Mutating an antibody Fv against a bacterial DUF1059 protein

The target is a bacterial DUF1059 domain-containing protein, or one domain of it: MARQYIDCREFPSDSRCTVAISADSQEELMEAAVQHAVAVHGAKDTLEFREEVRRSMHAGTPPLKVA

The starting Fv, numbered sequentially along each chain, is: VH: EVQLQQSGTVLARPGASVKMSCKASGYGSTDFFAHWVKQRPGQGLEWIGTIYVPSGRTSYNQKFKGKAKLTAVTSASTAYMEVSSLTNEDSAVYYCTRRVSFGLNGFAYWGQGTSVTVSS VL: DVLMTQTPLSLPVSLGDQASISCRSSQSLQNSYGFNYLEWYLQKPGQSPKLLIYKGSNRFSGVPDRFSGSGSGTDFTLKISRVEAEDLGVYYCFQDADGYTFGGGTKLEIK

Structure prediction before any mutation:
């Protein structure tokens, strides 16, 4: 599987979270991203939330800077 | 802009079925969970269930299993609810609604409601 | 099943008064990280419900700052610091910590 990432810098939120998470499998990436969002942002781990995370996955690696 | 447009008022007889619709427009109109909420006249709100429009995957309040059936047509951005074996207890306004922002916010978008009246 | 109990059922007020509405759950709505899965909604006559507060105390976009949510665990309060005519209607609390449950509602009305 191609490497993918999720990047908190892309999301509007009350926090200035700068965490990015990368993995070679969507399953690993999903679990890491969900765990982070639950613990740090108060997300609820639901099917609805997981679909939003999946839609936010990008191929490759997170950029060093956000424009 | 995100909008949810529901089908019109239904007058039905006991024992019949009614199928109502909820059409989404705006951001994410083909990729969302549609939630359904019941409100009998002068009563509070009751969550019925949800459907993921792209896959048709559903989750129901146990009280409404067998009474309500949720379906969706992704290409039409439309979720449907069928309420079967109608009785007077099914007379209500039925809302469709949608959560936002990774579920971090509550139900921010609501349809206008579909009024169902069951009478003999 | 999580039961949600609102008090009072009816709350008569004069415009400009402070209003306070209570919501209690049969089990904790707080997760191990301290987030409370409790929301508040206002339904004006003839309208769909509108989201006011999420996660116990966060105002949704566009909600006036005279609305505030507080509490944790099983006991939650919605306060309106100065009631305006547009605030009249029925208020519902809602939980999604375990399943999905609305409270029975509190009608805010003029004396």
């Amino acid at each position: 599987m191609a490497r993918q990432y999720i990047d908190c810098r892309e999301f509007p939120s009350d926090s200035r979270c700068t965490v990015a998470i990368s993995a070679d499998s969507q399953e690993e990436l999903m679990e890491a991203a969900v765990q982070h969002a639950v613990a740090v942002h108060g997300a609820k781990d639901t099917l609805e939330f997981r679909e939003e995370v999946r839609r936010s996955m990008h191929a490759g690696t997170p950029p060093l800077k956000v424009a | 802009e995100v909008q949810l447009q529901q089908s019109g008022t239904v007058l039905a007889r006991p024992g019949a079925s009614v199928k109502m619709s909820c059409k989404a427009s705006g951001y994410g109109s083909t990729d969302f969970f549609a939630h359904w909420v019941k409100q009998r006249p002068g009563q509070g709100l009751e969550w019925i269930g949800t459907i993921y429009v792209p896959s048709g995957r559903t989750s129901y309040n146990q009280k409404f299993k067998g009474k309500a059936k949720l379906t969706a047509v992704t290409s039409a951005s439309t979720a449907y609810m069928e309420v079967s074996s109608l009785t007077n207890e099914d007379s209500a306004v039925y809302y469709c609604t949608r959560r936002v922002s990774f579920g971090l916010n509550g139900f921010a978008y609501w349809g206008q409601g579909t009024s169902v009246t069951v009478s003999s | 099943d999580v039961l949600m109990t609102q008090t009072p059922l009816s709350l008569p007020v004069s415009l400009g008064d402070q209003a306070s509405i209570s919501c209690r759950s049969s089990q904790s709505l707080q997760n191990s990280y301290g987030f409370n899965y409790l929301e508040w909604y206002l339904q004006k006559p003839g309208q769909s419900p509108k989201l006011l507060i999420y996660k116990g105390s966060n105002r949704f976009s566009g909600v006036p700052d005279r609305f505030s949510g507080s509490g944790s665990g099983t006991d939650f309060t919605l306060k309106i610091s100065r009631v305006e005519a547009e605030d009249l209607g029925v208020y519902y609390c809602f939980q999604d910590a375990d399943g999905y449950t609305f409270g029975g509602g509190t009608k805010l009305e003029i004396k």

The structures and binding outcomes here are all predictions, with no affinity measurements behind them.

The first design, light-chain Y37L/D96I, ranks worse than the starting Fv, which remains the incumbent. Y37, in CDR-L1, hydrogen-bonds to the backbone of target G42 and A43 and rests against K44, while D96, in CDR-L3, makes a backbone hydrogen bond with K44. The mutant cannot be placed reliably on the target. Leucine has no hydroxyl, a plausible cause, but the two mutations cannot be separated.

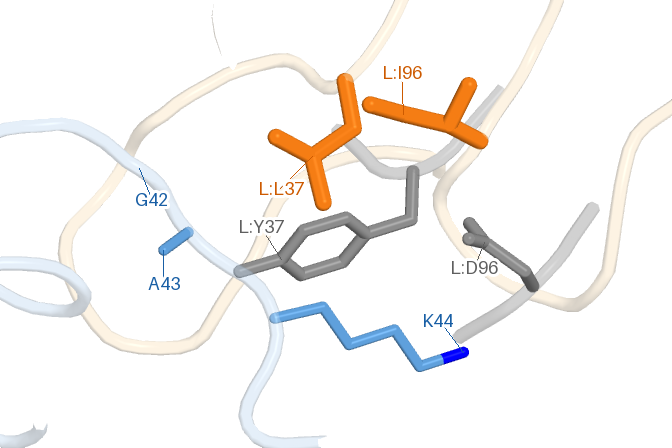
Light-chain Y37L/D96I near target G42, A43 and K44, with old side chains gray, new ones orange and target residues blue. In every panel, a dashed line is a polar contact in that particular model; a bond that most other predictions lack is treated as absent in the text.

Light-chain F35L is predicted to weaken binding. This CDR-L1 phenylalanine lies against target V40, H41 and G42, where a helix gives way to a loop. With leucine the binding mode becomes uncertain, suggesting that the site needs a broad, flat ring.

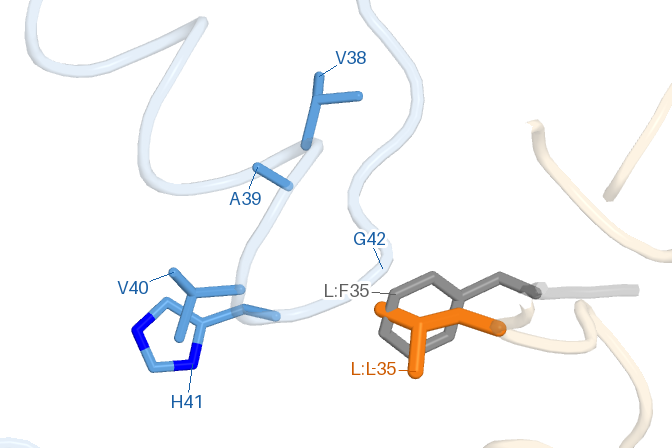
Light-chain F35L beside target V38 through G42.

Heavy-chain S101H leaves the ranking about the same and is not kept. The serine, in CDR-H3, only grazes target E52, whereas histidine lies against both E52 and F11. Added contact does not always bring a gain.

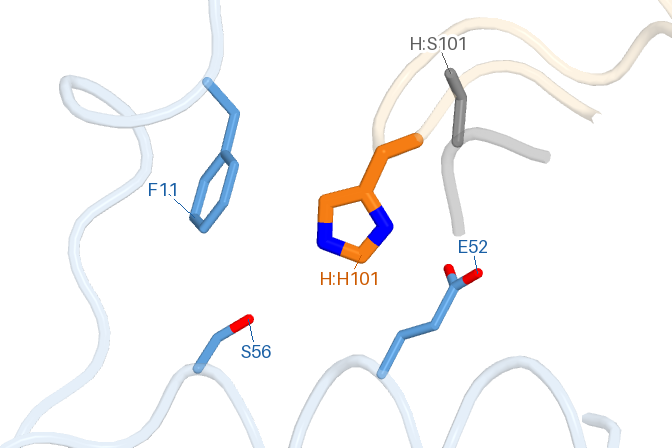
Heavy-chain S101H with target F11, E52 and S56.

Heavy-chain D31N/R57Q with light-chain F35L comes out behind in the prediction. D31, in CDR-H1, forms a salt bridge with target R55 that neutral asparagine cannot reproduce, while R57, in CDR-H2, just brushes target L47. No dependable pose emerges. Since F35L does this alone, we learn little about the heavy-chain mutations.

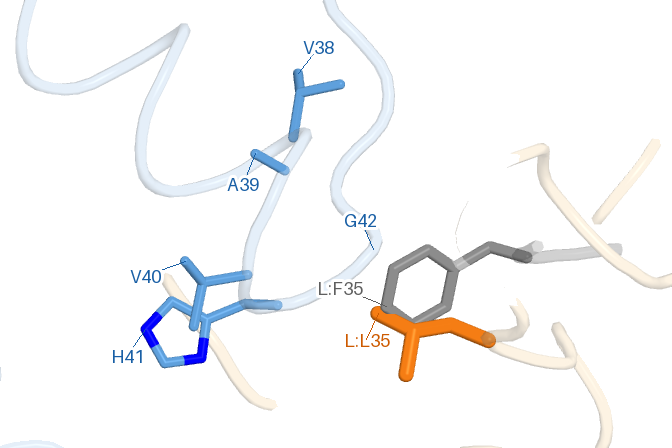
The light-chain F35L mutation of this design, with target V38 through G42.

With light-chain A97R, predicted binding is essentially unchanged, and the incumbent stays. The CDR-L3 alanine makes a backbone hydrogen bond with target K44, which the arginine hardly reaches. Heavy-chain Y52 gains a hydrogen bond to target R55, and heavy-chain F33 loses contact with target L47. These shifts may roughly cancel.

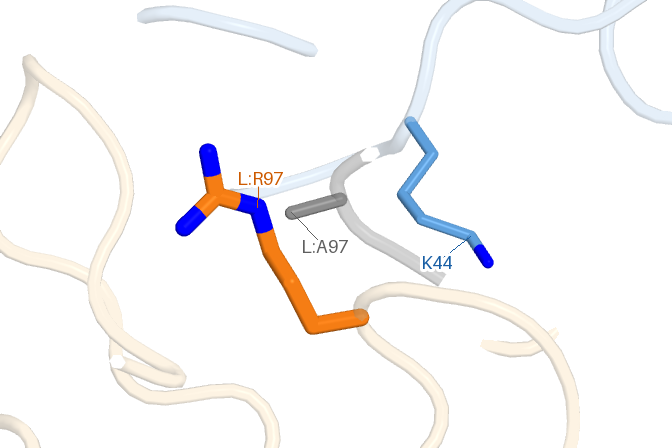
Light-chain A97R next to target K44.

Light-chain N31R/Y37I is inferior by the score. N31, in CDR-L1, has no lasting contact with the target, but isoleucine cannot supply the tyrosine's hydrogen bonds to the backbone of target G42 and A43. The modelled pose is unreliable, so suspicion of position 37 rests on the old contacts.

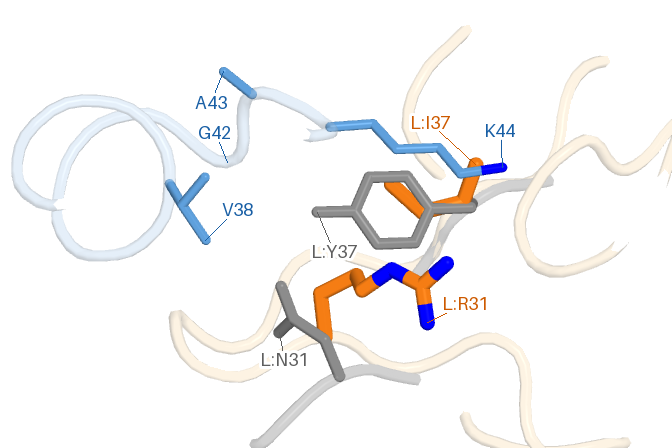
Light-chain N31R/Y37I laid onto the earlier design's pose, with target V38, G42, A43 and K44.

Heavy-chain G103L with light-chain F35L ranks worse. G103, in CDR-H3, makes a backbone hydrogen bond with target E52, and a side chain there might crowd the loop. However, F35L could by itself account for the lack of a convincing pose.

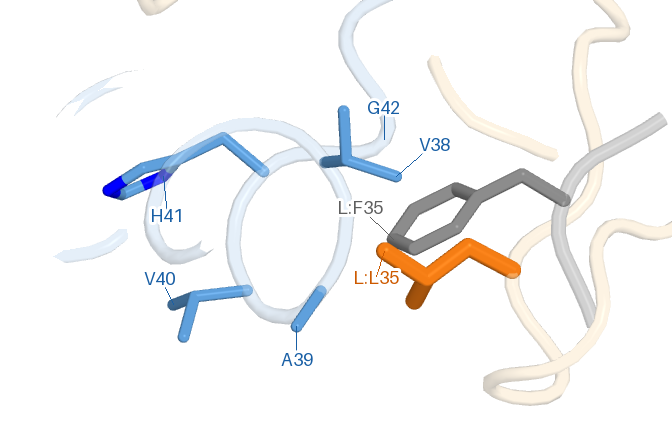
The light-chain F35L mutation of this pair, beside target V38 through G42.

Heavy-chain S101L is predicted to strengthen binding and becomes the incumbent. Where serine skims target E52, leucine settles against E48 and F49 and makes a backbone hydrogen bond with E52. A nonpolar side chain probably suits the F49 ring and the carbon stem of E48, contacts that histidine does not make. Light-chain K55 also gains a hydrogen bond to the backbone of target H41, and light-chain N58 now meets target D14.

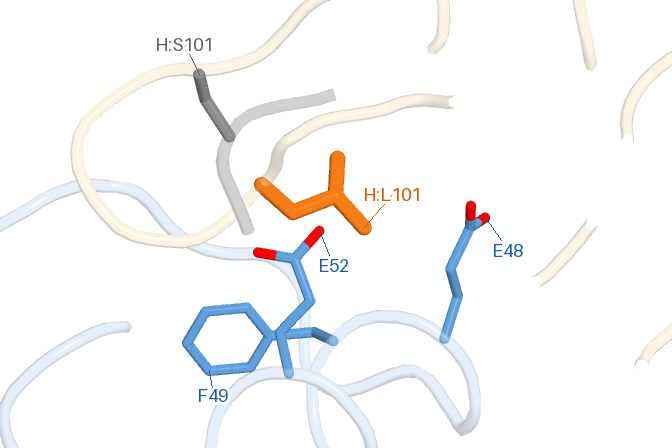
Heavy-chain S101L against target E48, F49 and E52.

Light-chain Y37E comes out far behind in the prediction. In the incumbent, the tyrosine hydrogen-bonds to the backbone of target G42 and contacts G42 and K44. With glutamate, no trustworthy pose is found, although an acid near a lysine looks attractive on paper. This single mutation suggests that the ring and hydroxyl matter more than a complementary charge.

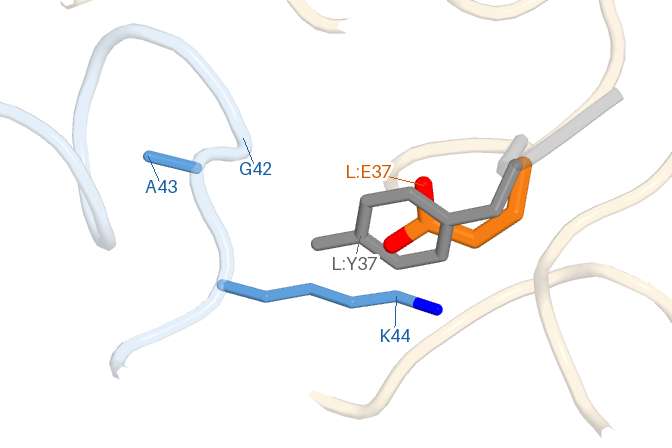
Light-chain Y37E near target G42, A43 and K44.

Heavy-chain F102L is superior by the score and is carried forward. The CDR-H3 phenylalanine contacts target I6, F11, F49 and E52. Leucine gives up I6, gains V53 and keeps the rest, including a backbone hydrogen bond with E52. The smaller, branched side chain may fit this largely hydrophobic patch more comfortably.

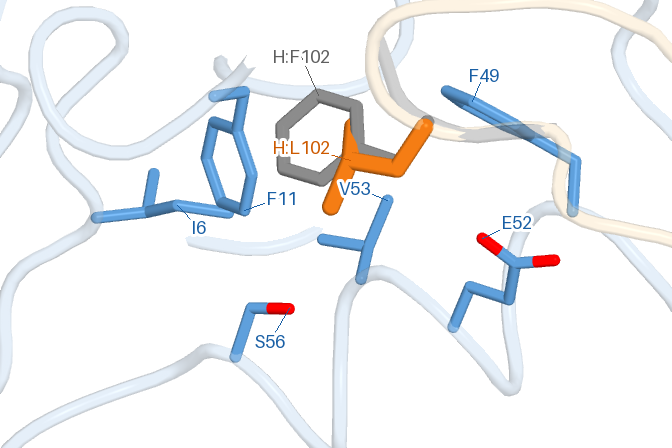
Heavy-chain F102L among target I6, F11, F49, E52, V53 and S56.

Heavy-chain P54K/N105A ranks better, and both mutations join the incumbent. Neither P54, in CDR-H2, nor N105, in CDR-H3, has a persistent target contact, and nor does the new alanine. The lysine actually sits near the like charge of target R54. The contacts do not explain this gain.

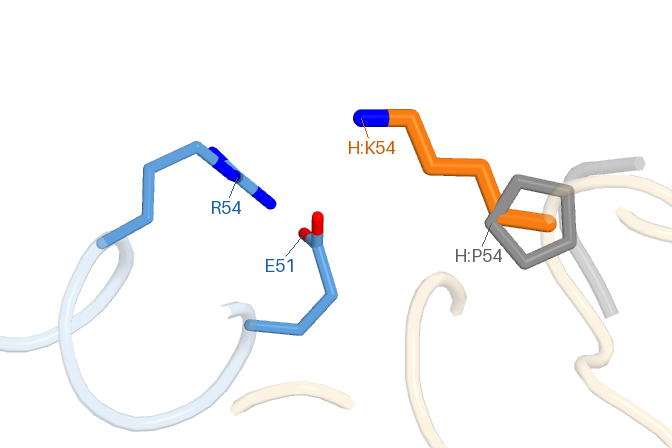
Heavy-chain P54K near target E51 and R54.

Light-chain N58S makes no real difference to the ranking and is dropped. In CDR-L2, asparagine rests against target D14, whereas serine hydrogen-bonds to it. Such a bond may do little more than replace one to water.

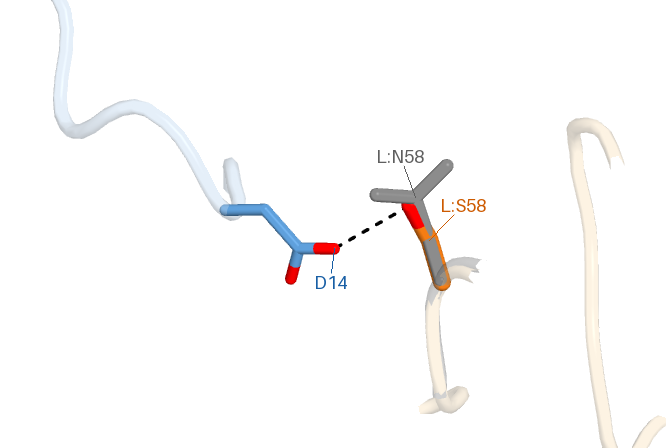
Light-chain N58S beside target D14.

For heavy-chain Y52F/R57E with light-chain F60A, predicted binding is stronger, and all three are kept. Y52, in CDR-H2, contacts and hydrogen-bonds to target E51. Phenylalanine loses that bond but lies against both E51 and L47. Position 57 goes from resting on target L47 to scarcely reaching it, and light-chain position 60, in CDR-L2, has no stable target contact either way. The ring's new nonpolar contact may help, but no mutation is isolated.

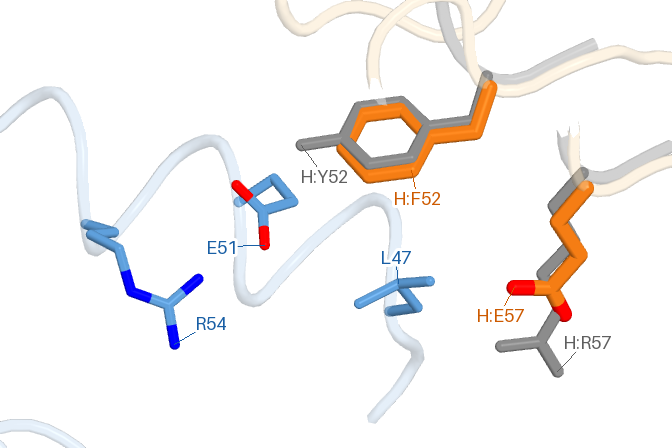
Heavy-chain Y52F/R57E with target L47, E51 and R54.

Heavy-chain L102K is predicted to weaken binding. Lysine retains the backbone hydrogen bond with target E52 but loses leucine's packing against F11, F49, E52 and V53, and heavy-chain L101 slips off target E48. Despite the nearby glutamates, this site appears to need a hydrophobic side chain.

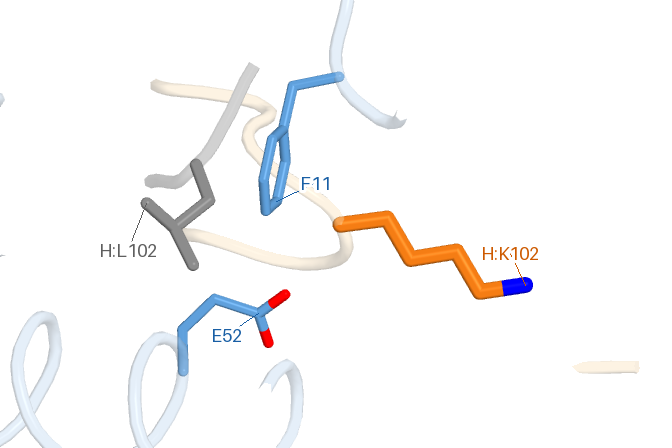
Heavy-chain L102K with target F11 and E52, the old binder laid onto the new pose.

Heavy-chain L101N/G103R with light-chain Y37H is inferior by the score. N101 adds a hydrogen bond to target E52 but loses E48. Where glycine now only skims target F11, P12 and S13, R103 contacts F11 and H41 and hydrogen-bonds to the backbone of C8. Light-chain H37 still touches target K44 but loses G42, and light-chain K55 shifts its hydrogen bond from the backbone of target H41 to G42. Heavy-chain F52 and L102 lose target L47 and V53, respectively. The new polar contacts apparently fail to repay the lost packing, though no one mutation can be blamed.

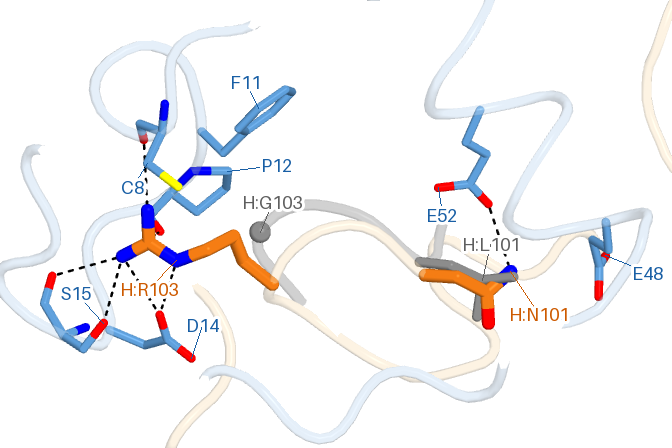
Heavy-chain L101N/G103R with target residues including C8, F11, E48 and E52.

With heavy-chain L102A and light-chain F35H, predicted binding is much weaker. Alanine keeps only target F11 of leucine's partners. Histidine hydrogen-bonds to the backbone of target A39 and G42 and still touches H41 and G42, but loses V40. Heavy-chain L101 loses target E48 and its backbone bond with E52, and heavy-chain F52 loses target L47. An underfilled hydrophobic patch is a likely cause, but either mutation could contribute.

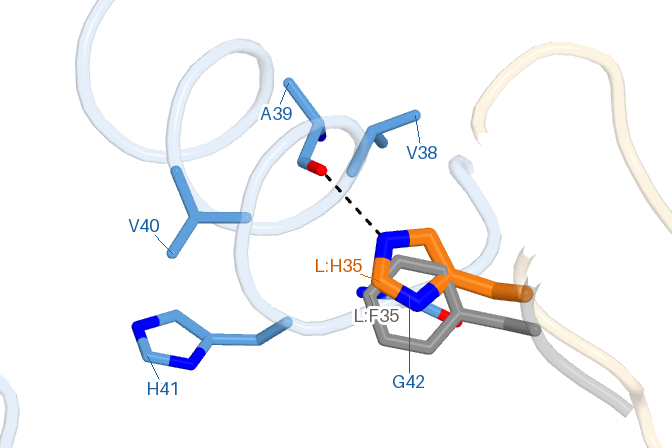
The light-chain F35H mutation of this design, with target V38 through G42.

The best design overall carries heavy-chain Y52F/P54K/R57E/S101L/F102L/N105A and light-chain F60A. It ranks far better than the start, and its interface is predicted with confidence.

Its sequence is: VH: EVQLQQSGTVLARPGASVKMSCKASGYGSTDFFAHWVKQRPGQGLEWIGTIFVKSGETSYNQKFKGKAKLTAVTSASTAYMEVSSLTNEDSAVYYCTRRVLLGLAGFAYWGQGTSVTVSS VL: DVLMTQTPLSLPVSLGDQASISCRSSQSLQNSYGFNYLEWYLQKPGQSPKLLIYKGSNRASGVPDRFSGSGSGTDFTLKISRVEAEDLGVYYCFQDADGYTFGGGTKLEIK

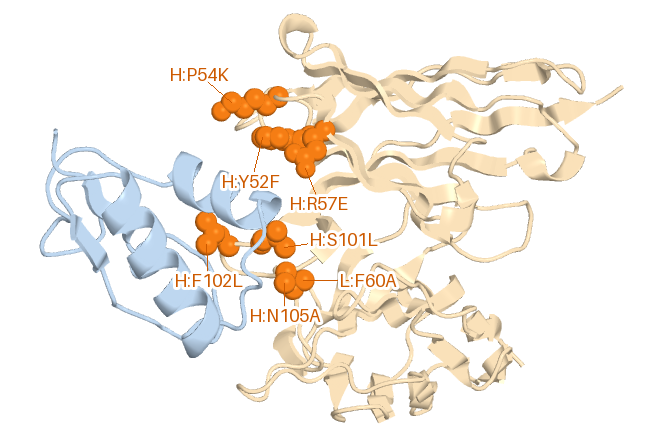
The final complex, with the target pale blue, the binder pale orange and side chains that differ from the start as orange spheres.

The predictions favor a binder that grips two neighboring parts of this target. The first is the helix bearing target L47 to R55, together with F11. Here leucine is the best residue tried at heavy-chain 101 and 102, covering target F11, E48, F49 and V53 and making backbone hydrogen bonds with E52. Heavy-chain F33 and F52 lay rings against target L47, while heavy-chain H35 hydrogen-bonds to target E48 and heavy-chain D31 pairs with target R55, though none of these four is tested alone.

The second is target V38 to K44, where the predictions favor light-chain aromatics: F35 against target V40 to G42, and Y37 with its hydrogen bond to the backbone of target G42. Light-chain Y33, K55, D96 and A97 supply the surrounding contacts. The predictions argue against replacing light-chain F35 or Y37, placing a charge or probably a very small residue at heavy-chain 102, and trading close packing for extra polar contacts.